Designing a minibinder against a Thiocapsa marina HEAT-repeat protein

A lone glutamate sits amid the leucines and alanines of a mostly helical site on the PBS lyase HEAT domain repeat-containing protein of Thiocapsa marina. The starting minibinder, 94 residues long, meets this site mainly with side chains from its beta strands. All structures and binding effects described here come from computation, and none has been measured in a laboratory.

Target sequence: MGGFLVTPSMVIKCLAAIALGESRLDGALDLVRARWNAEPVKRGAAAHLSLRAAALHRSEAALDWLVSFVGDADRASEHVAIAELGAYRNNARQRKRLRGVVAERGNPRLGAANAKAFPPPTPGT

Starting binder sequence: GRRRYRVIVLELFPAKKGKPSSIEVFVYEVERLEDAPDLISKKYGIPPDFKRKPVRRGRLSESLRRPRPRSYEVFVRVVDGKPFIIVIGEYRVR

A model of the two together, with the target as the first chain:
Amino acid sequence: MGGFLVTPSMVIKCLAAIALGESRLDGALDLVRARWNAEPVKRGAAAHLSLRAAALHRSEAALDWLVSFVGDADRASEHVAIAELGAYRNNARQRKRLRGVVAERGNPRLGAANAKAFPPPTPGT
Amino acid sequence: GRRRYRVIVLELFPAKKGKPSSIEVFVYEVERLEDAPDLISKKYGIPPDFKRKPVRRGRLSESLRRPRPRSYEVFVRVVDGKPFIIVIGEYRVR
């Protein structure tokens, strides 16, 4: 059995990003954000893995960071951020927060993405 | 198809202020799942009796290419203040 210090595989990069977010270690979010900042292609799968990792981290700071993409006019990241925030669709506070941010933007495409990621809740629940 | 297990270890290195500043990624393969704890313990000093309480099990099927692995588990351990994240991914070949 042998070990490798660095692997170039996108599959390995994906697993590492997911694991970093799921670890919920205090400093992991800083590494996630640094990773995103360092990616030269923000619309690429590699950059989007950082947004997925933040959604998995679940800290308030991670969610604030994701929501900041929705409030910013950077359109490629905003749709991915909305999709990742959909993991919180059953959280009334996050649902209300995201609806407000999207309404401030006044962009119909964002409204549609929000509705897709946060479908109407089931009555009585 | 035979099952293989890929063991990925993320070793987090703190900056001077105690926050992680970098990650080293190590990749191993084992034929049996039960071989992974002993390998990890020997290589990193992580107790070999860590229970398989994954932080998450999942697939790479959403917005990413998904042929490998089919499923994975994530474990977190801290040894002498140094955090390790361990991913065990199950693959089937042929």

Each design makes one or more swaps in the working design, the best binder so far, and is compared with it. Swaps are always in the binder, and residues of the target are marked as such.

Design 1. Glu29Tyr, in strand 2, ranks better. The glutamate has no lasting contact with the target, and the tyrosine only grazes target Ile12. So faint a contact does not explain the gain. Tyr29 enters the working design.

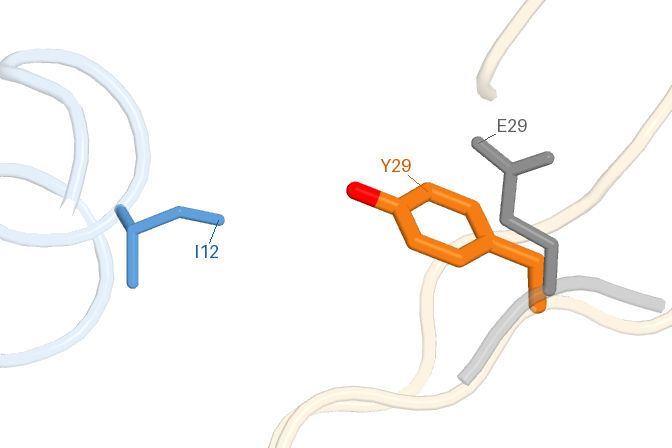
Glu29Tyr near target Ile12, with the old side chain in gray, the new one in orange and the target in blue. Dashes in these pictures mark polar contacts in a single prediction; the description keeps to bonds found in a majority of the models.

Design 2. Leu10Lys in strand 1, together with Tyr72Lys in strand 4, ranks far worse. Leu10 lies against target Ala16 and Leu20, and Tyr72 against target Leu15 and Ile18. With the lysines, the binder can no longer be placed reliably. Burying charge against nonpolar residues is a likely cause, though the two swaps cannot be separated. Neither is kept.

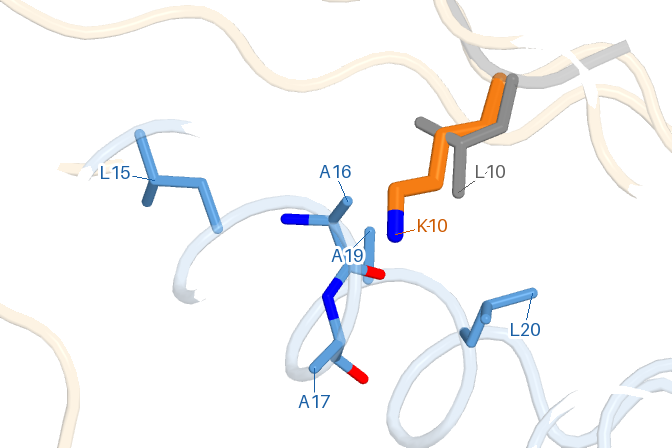
Leu10Lys, laid onto the earlier design's pose, with target Leu15, Ala16, Ala19 and Leu20.

Design 3. Val27Trp in strand 2 and Val55Ser in strand 3 leave predicted affinity about level. Val27 contacts target Phe4 and Ile12, whereas the larger tryptophan keeps Ile12 and reaches target Gly3, Val6 and Pro8. Ser55 gives up a faint contact with target Glu22, and elsewhere binder Lys19 forms a salt bridge with target Asp30. The added contacts bring no net benefit, and the working design stands.

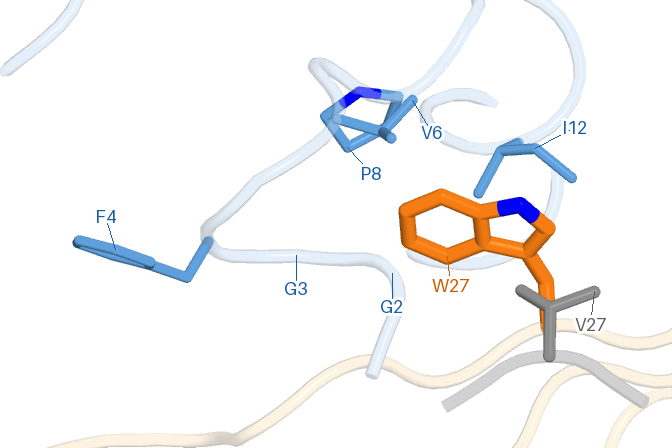
Val27Trp with target Gly3, Phe4, Val6, Pro8 and Ile12.

Design 4. With Arg6Tyr in strand 1 and Phe26Trp in strand 2, predicted binding is essentially unchanged. Position 6 trades target Ile12 for Leu15, and Trp26 settles against target Gly3 and Phe4, where the phenylalanine only brushed Phe4. Binder Glu62 loses target Val11. Gains and losses may cancel, and the pair is set aside.

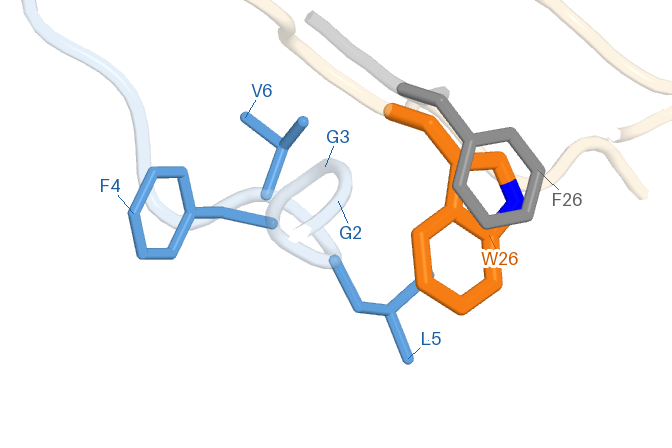
Phe26Trp with target Gly3, Phe4 and Leu5.

Design 5. Ser21Pro, in a loop, and Ile23Leu, in strand 2, have a positive predicted effect. Ser21 only skims target Gly27, Asp30 and Leu31, while proline rests firmly against Asp30 and Leu31. Leu23 keeps the isoleucine's contacts with target Leu20 and Leu31, and binder Leu12 gains target Ala28. Proline restricts the backbone and may steady this loop, but either swap could be responsible. Both are carried forward.

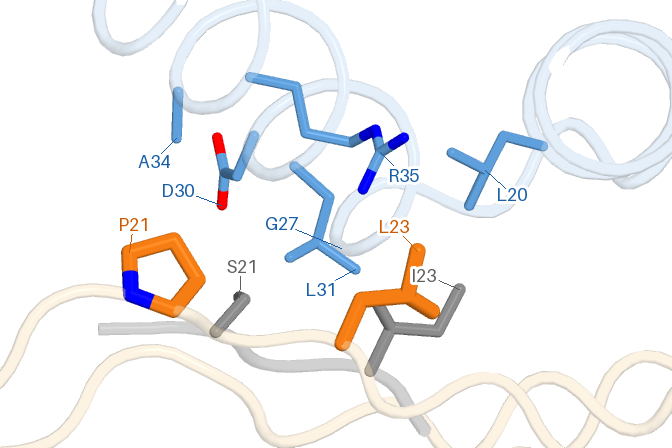
Ile23Leu and Ser21Pro with target Leu20, Gly27, Asp30 and Leu31.

Design 6. Tyr29Val is expected to hurt. In the working design Tyr29 has no persistent partner on the target, and valine merely grazes target Met1. The predictions prefer tyrosine to both glutamate and valine, for reasons the contacts do not reveal. Tyr29 stays.

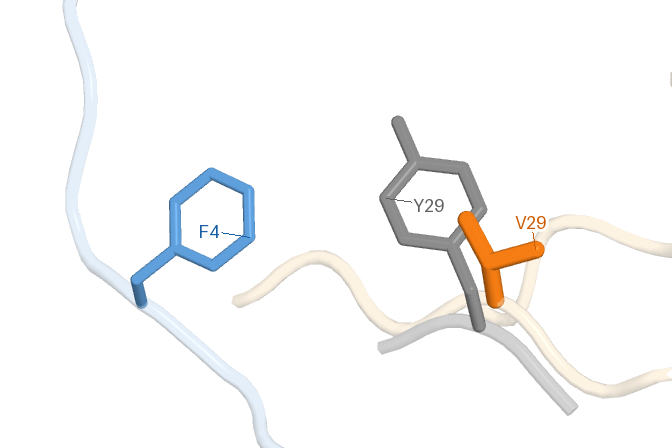
Tyr29Val near target Phe4.

Design 7. Predicted affinity falls with Leu12Ala, in strand 1. Leucine fits against target Ala28 and Leu31, but alanine scarcely reaches Leu31. Binder Leu23 also loses target Leu20, although binder Phe26 and Leu60 gain contacts elsewhere. The methyl group probably leaves this nonpolar patch underfilled, and Leu12 is retained.

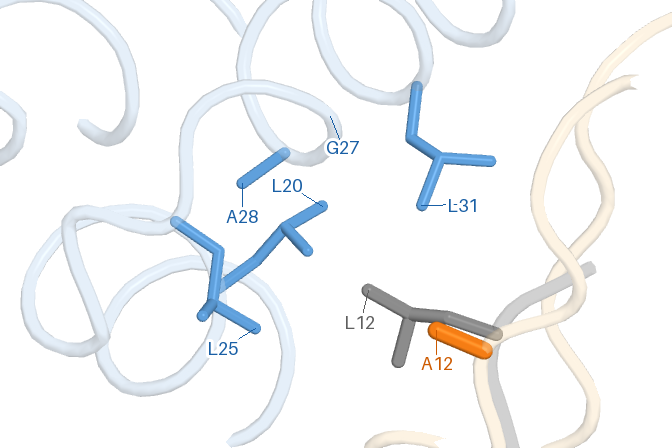
Leu12Ala with target Leu20, Ala28 and Leu31.

Design 8. Leu12Phe, paired with Leu39Trp in the binder's first helix, ranks worse. Phenylalanine keeps target Ala28 and Leu31 and adds target Leu20, Leu25 and Gly27, while binder Leu10 loses Leu20. Position 39 makes no lasting target contact with either side chain. The ring may crowd its neighbours, or the tryptophan may disturb the binder's fold. Touching more of the target is no guarantee of improvement, and both swaps are dropped.

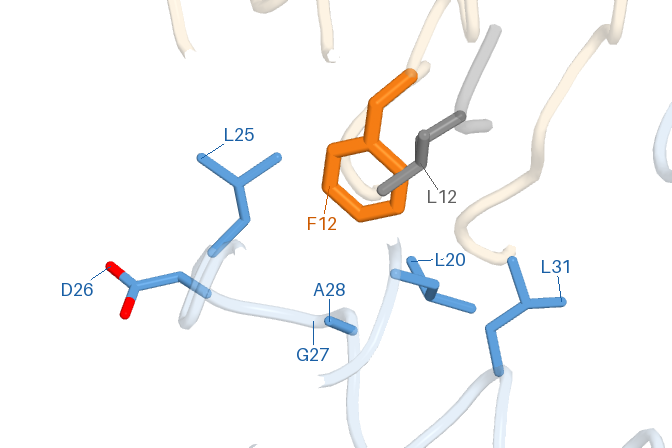
Leu12Phe with target Leu20, Leu25, Gly27, Ala28 and Leu31.

Design 9. Arg56Lys and Leu60Met, both in strand 3, make predicted binding stronger. Lysine preserves the arginine's packing and salt bridge with target Glu22. Leu60 contacts target Leu15, and methionine takes in target Cys14 as well. Its flexible, nonpolar chain may follow the helix surface more closely, though the credit belongs to the pair. Both join the working design.

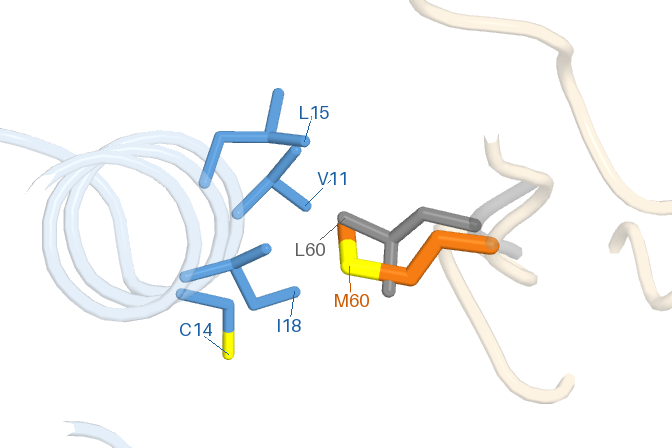
Leu60Met with target Val11, Cys14, Leu15 and Ile18.

Design 10. Leu64Val makes no appreciable difference to the ranking. Neither side chain at this loop position stays in contact with the target, so shortening it probably costs the interface nothing. The working design keeps Leu64.

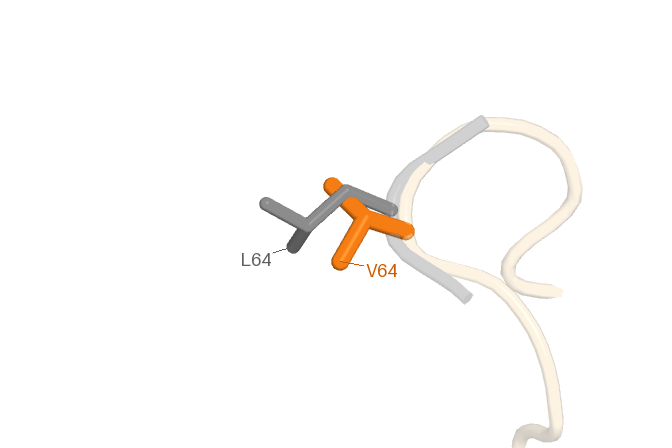
Leu64Val, with no target residue close enough to be drawn.

Design 11. For Phe26Ile with Ile85Leu, the predicted effect is neutral. Phe26 lies against target Met1, Gly3 and Phe4, all of which isoleucine loses. In strand 5, Ile85 covers target Ala19, Leu20, Ser23 and Leu25, and leucine holds all but Leu25. Binder Leu10 loses target Leu20, but new contacts from binder Val55, Met60 and Val87 may compensate. Neither swap is adopted.

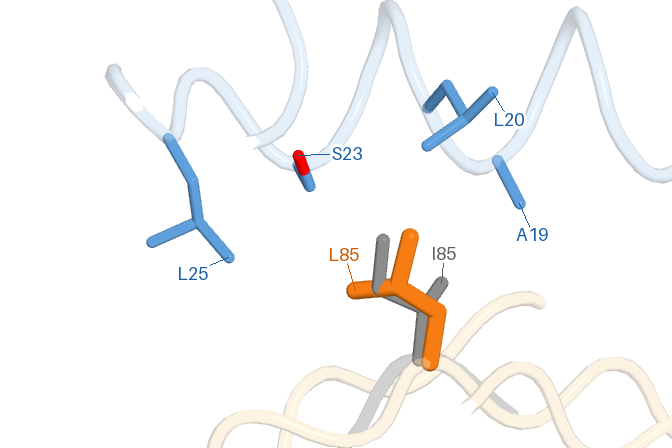
Ile85Leu with target Ala19, Leu20, Ser23 and Leu25.

Design 12. Glu24Met, in strand 2, ranks about level with the working design. A glancing contact with target Met1 becomes an equally light one with target Gly3, which binder Tyr28 no longer contacts. The charge here seems dispensable, but methionine finds little to lie against. Glu24 remains.

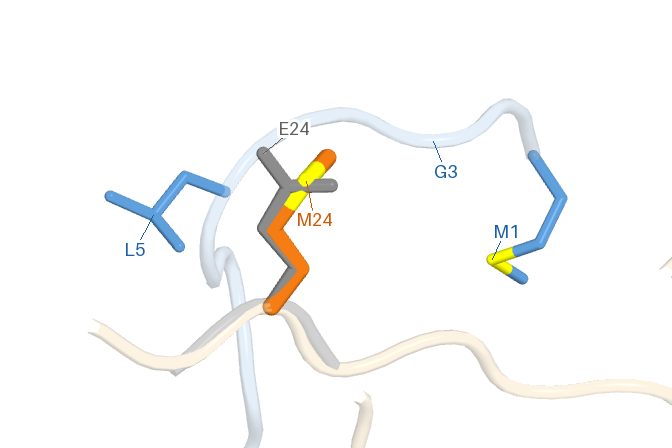
Glu24Met with target Met1, Gly3 and Leu5.

Design 13. Glu24Val plus Val27Tyr makes predicted binding much weaker. Val24 loses the light touch on target Met1, Tyr27 contacts target Ile12 just as valine did, and the binder shifts on the target. Bulk at position 27 is an incomplete explanation, since tryptophan was tolerated in design 3. The contacts do not identify the cause, and both swaps are discarded.

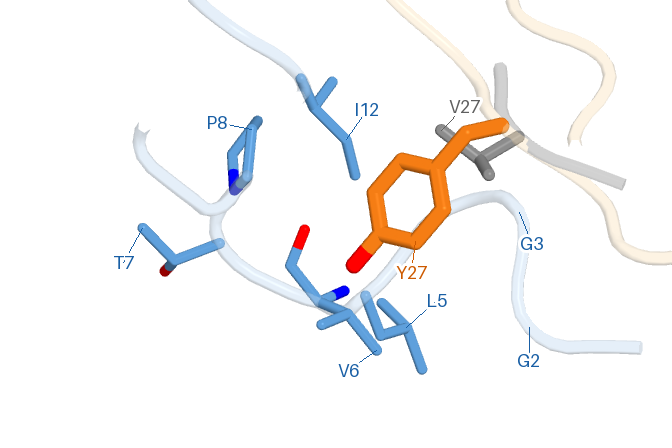
Val27Tyr with target Gly3, Val6, Pro8 and Ile12.

Design 14. Predicted affinity falls sharply with the loop swaps Pro21Phe and Glu62Arg. Phenylalanine keeps target Leu31 but exchanges target Asp30 for Gly27, and binder Leu12 loses target Ala28. Glu62 rests against target Val11, whereas Arg62 comes close to the like charge of target Arg52. Repulsion and a less constrained loop could each contribute. The working design is unchanged.

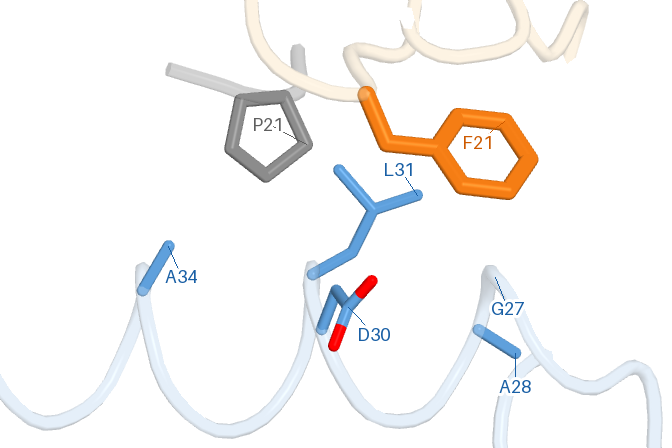
Pro21Phe with target Gly27, Asp30 and Leu31.

Design 15. Pro83Val and Ile85Lys, both in strand 5, have a strongly negative predicted effect. Pro83 only brushes target Leu25, while Ile85 sits among target Ala19, Leu20, Ser23 and Leu25. The variant yields no trustworthy binding arrangement. A charge in this largely nonpolar patch is the likelier cause, although it is not tested alone. Both swaps are rejected.

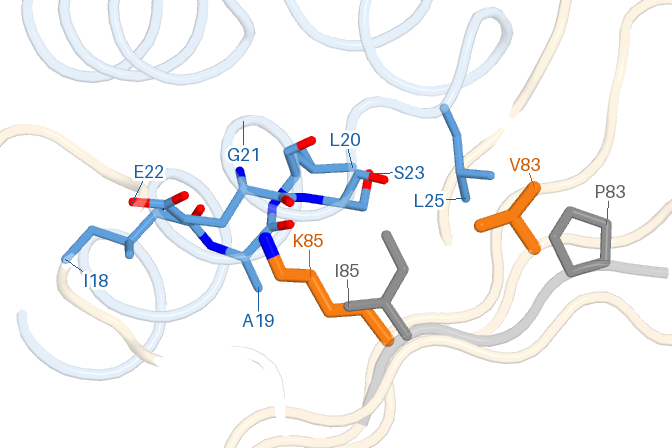
Ile85Lys and Pro83Val, laid onto the earlier design's pose, with target Ala19, Leu20, Ser23 and Leu25.

Design 16. Arg6Tyr, this time alone, ranks worse. As in design 4, position 6 moves from target Ile12 to Leu15 and binder Glu62 loses target Val11. Binder Tyr28 also loses target Gly3. Arginine's long, flexible chain may suit this spot better than a ring, and the earlier tie could reflect compensation by Trp26 or the different background. Arg6 stays.

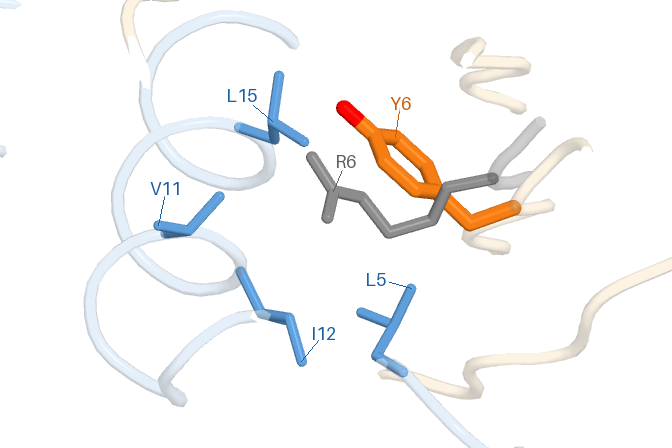
Arg6Tyr with target Val11, Ile12 and Leu15.

Design 17. Predicted binding is weaker with Met60Gln. Glutamine keeps target Leu15 but loses target Cys14. Binder Glu62 loses target Val11, while binder Tyr28 gains target Gly2. Glutamine is about as long as methionine, so its polar amide is the probable mismatch with this nonpolar surface. Met60 is kept.

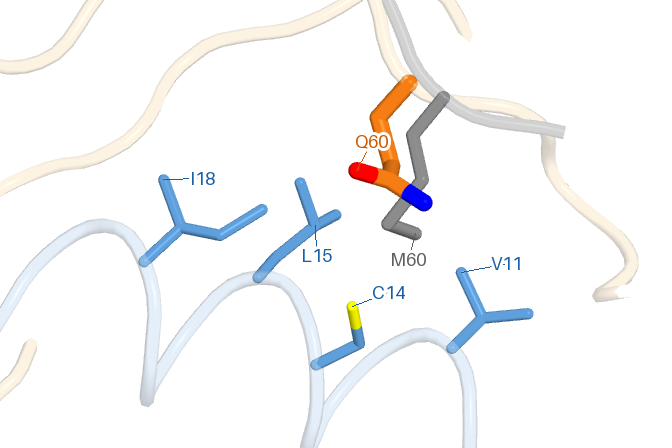
Met60Gln with target Val11, Cys14, Leu15 and Ile18.

Design 18. Leu12Gln with Ile85Leu is expected to hurt substantially. Gln12 keeps target Leu31 but loses target Ala28, and Leu85 retains all of the isoleucine's partners. Binder Leu10 loses target Leu20, while binder Glu24 and Val87 gain target Leu5 and Leu15, respectively. Because Ile85Leu was tolerated in design 11, suspicion falls on the polar glutamine, though it is not isolated. Neither swap is carried forward.

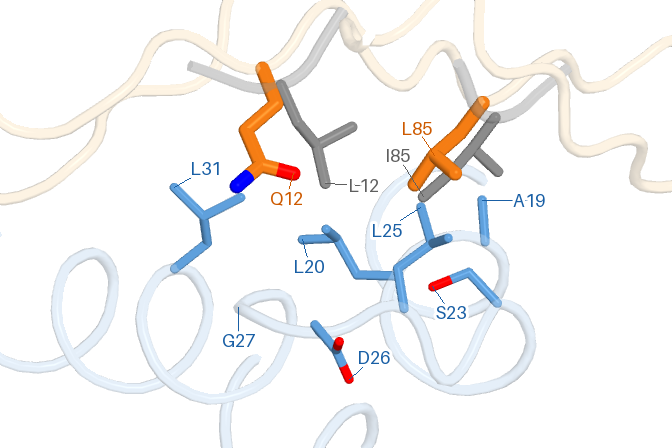
Ile85Leu and Leu12Gln with target Ala19, Leu20, Ser23, Leu25 and Leu31.

Design 19. The combination of Glu24Thr and Ile85Thr ranks far worse. Thr24 loses the faint contact with target Met1, and Thr85 keeps target Ala19 and Ser23 but loses Leu20 and Leu25. Surrounding contacts rearrange, with binder Arg6 losing target Ile12 and binder Val74 losing target Ala19. Threonine is plausibly too small and polar for position 85, although Thr24 may share the cost. The working design stands.

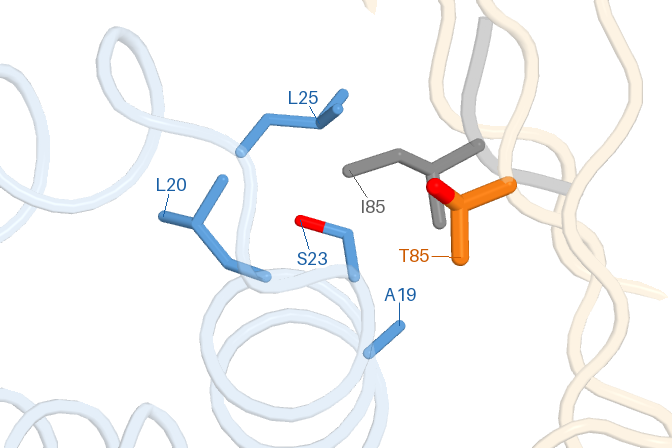
Ile85Thr with target Ala19, Leu20, Ser23 and Leu25.

The best binder overall is design 9, which carries Ser21Pro, Ile23Leu, Glu29Tyr, Arg56Lys and Leu60Met. It ranks far better than the starting design, and its interface is predicted with confidence.

Final binder sequence: GRRRYRVIVLELFPAKKGKPPSLEVFVYYVERLEDAPDLISKKYGIPPDFKRKPVKRGRMSESLRRPRPRSYEVFVRVVDGKPFIIVIGEYRVR

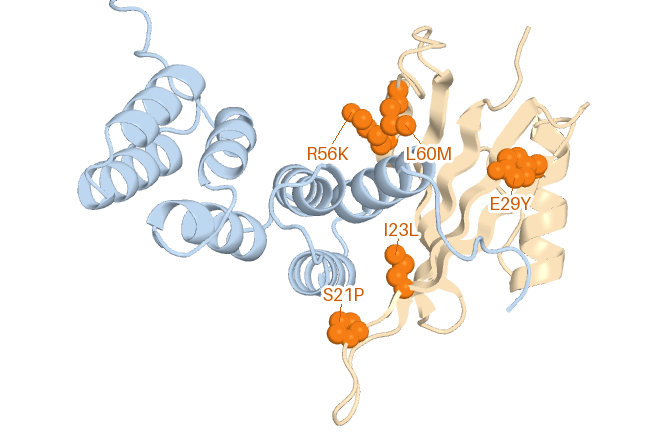
The whole final complex, with the target in pale blue, the binder in pale orange and the side chains that differ from the start as orange spheres.

For this target, the predictions favor a continuous nonpolar face across the binder's strands. Binder Ile8, Leu10, Val27, Tyr72 and Val74 cover the target helix from Ile12 to Leu20. Position 85 suits isoleucine, or perhaps leucine, against target Ala19, Leu20, Ser23 and Leu25, with Val76 alongside. Position 12 does best with leucine against target Ala28 and Leu31, supported by binder Pro21 and Leu23. Position 60 prefers a nonpolar chain such as methionine over target Cys14 and Leu15.

At the edges, the favored binder keeps a positive charge at position 56 for target Glu22, Arg6 against target Ile12, and Tyr29, whose benefit remains unexplained. Binder Phe26 and Tyr28 meet the target's N-terminal loop, with Tyr28 hydrogen bonding to the backbone of Gly2, though extra bulk there shows no net gain. The predictions argue against shrinking position 12 or making position 60 polar. With less certainty, because the swaps came in pairs, they also discourage lysine at positions 10, 72 and 85, small polar or amide side chains at 85 and 12 respectively, an aromatic ring at 12 or 21, and a positive charge at 62 near target Arg52.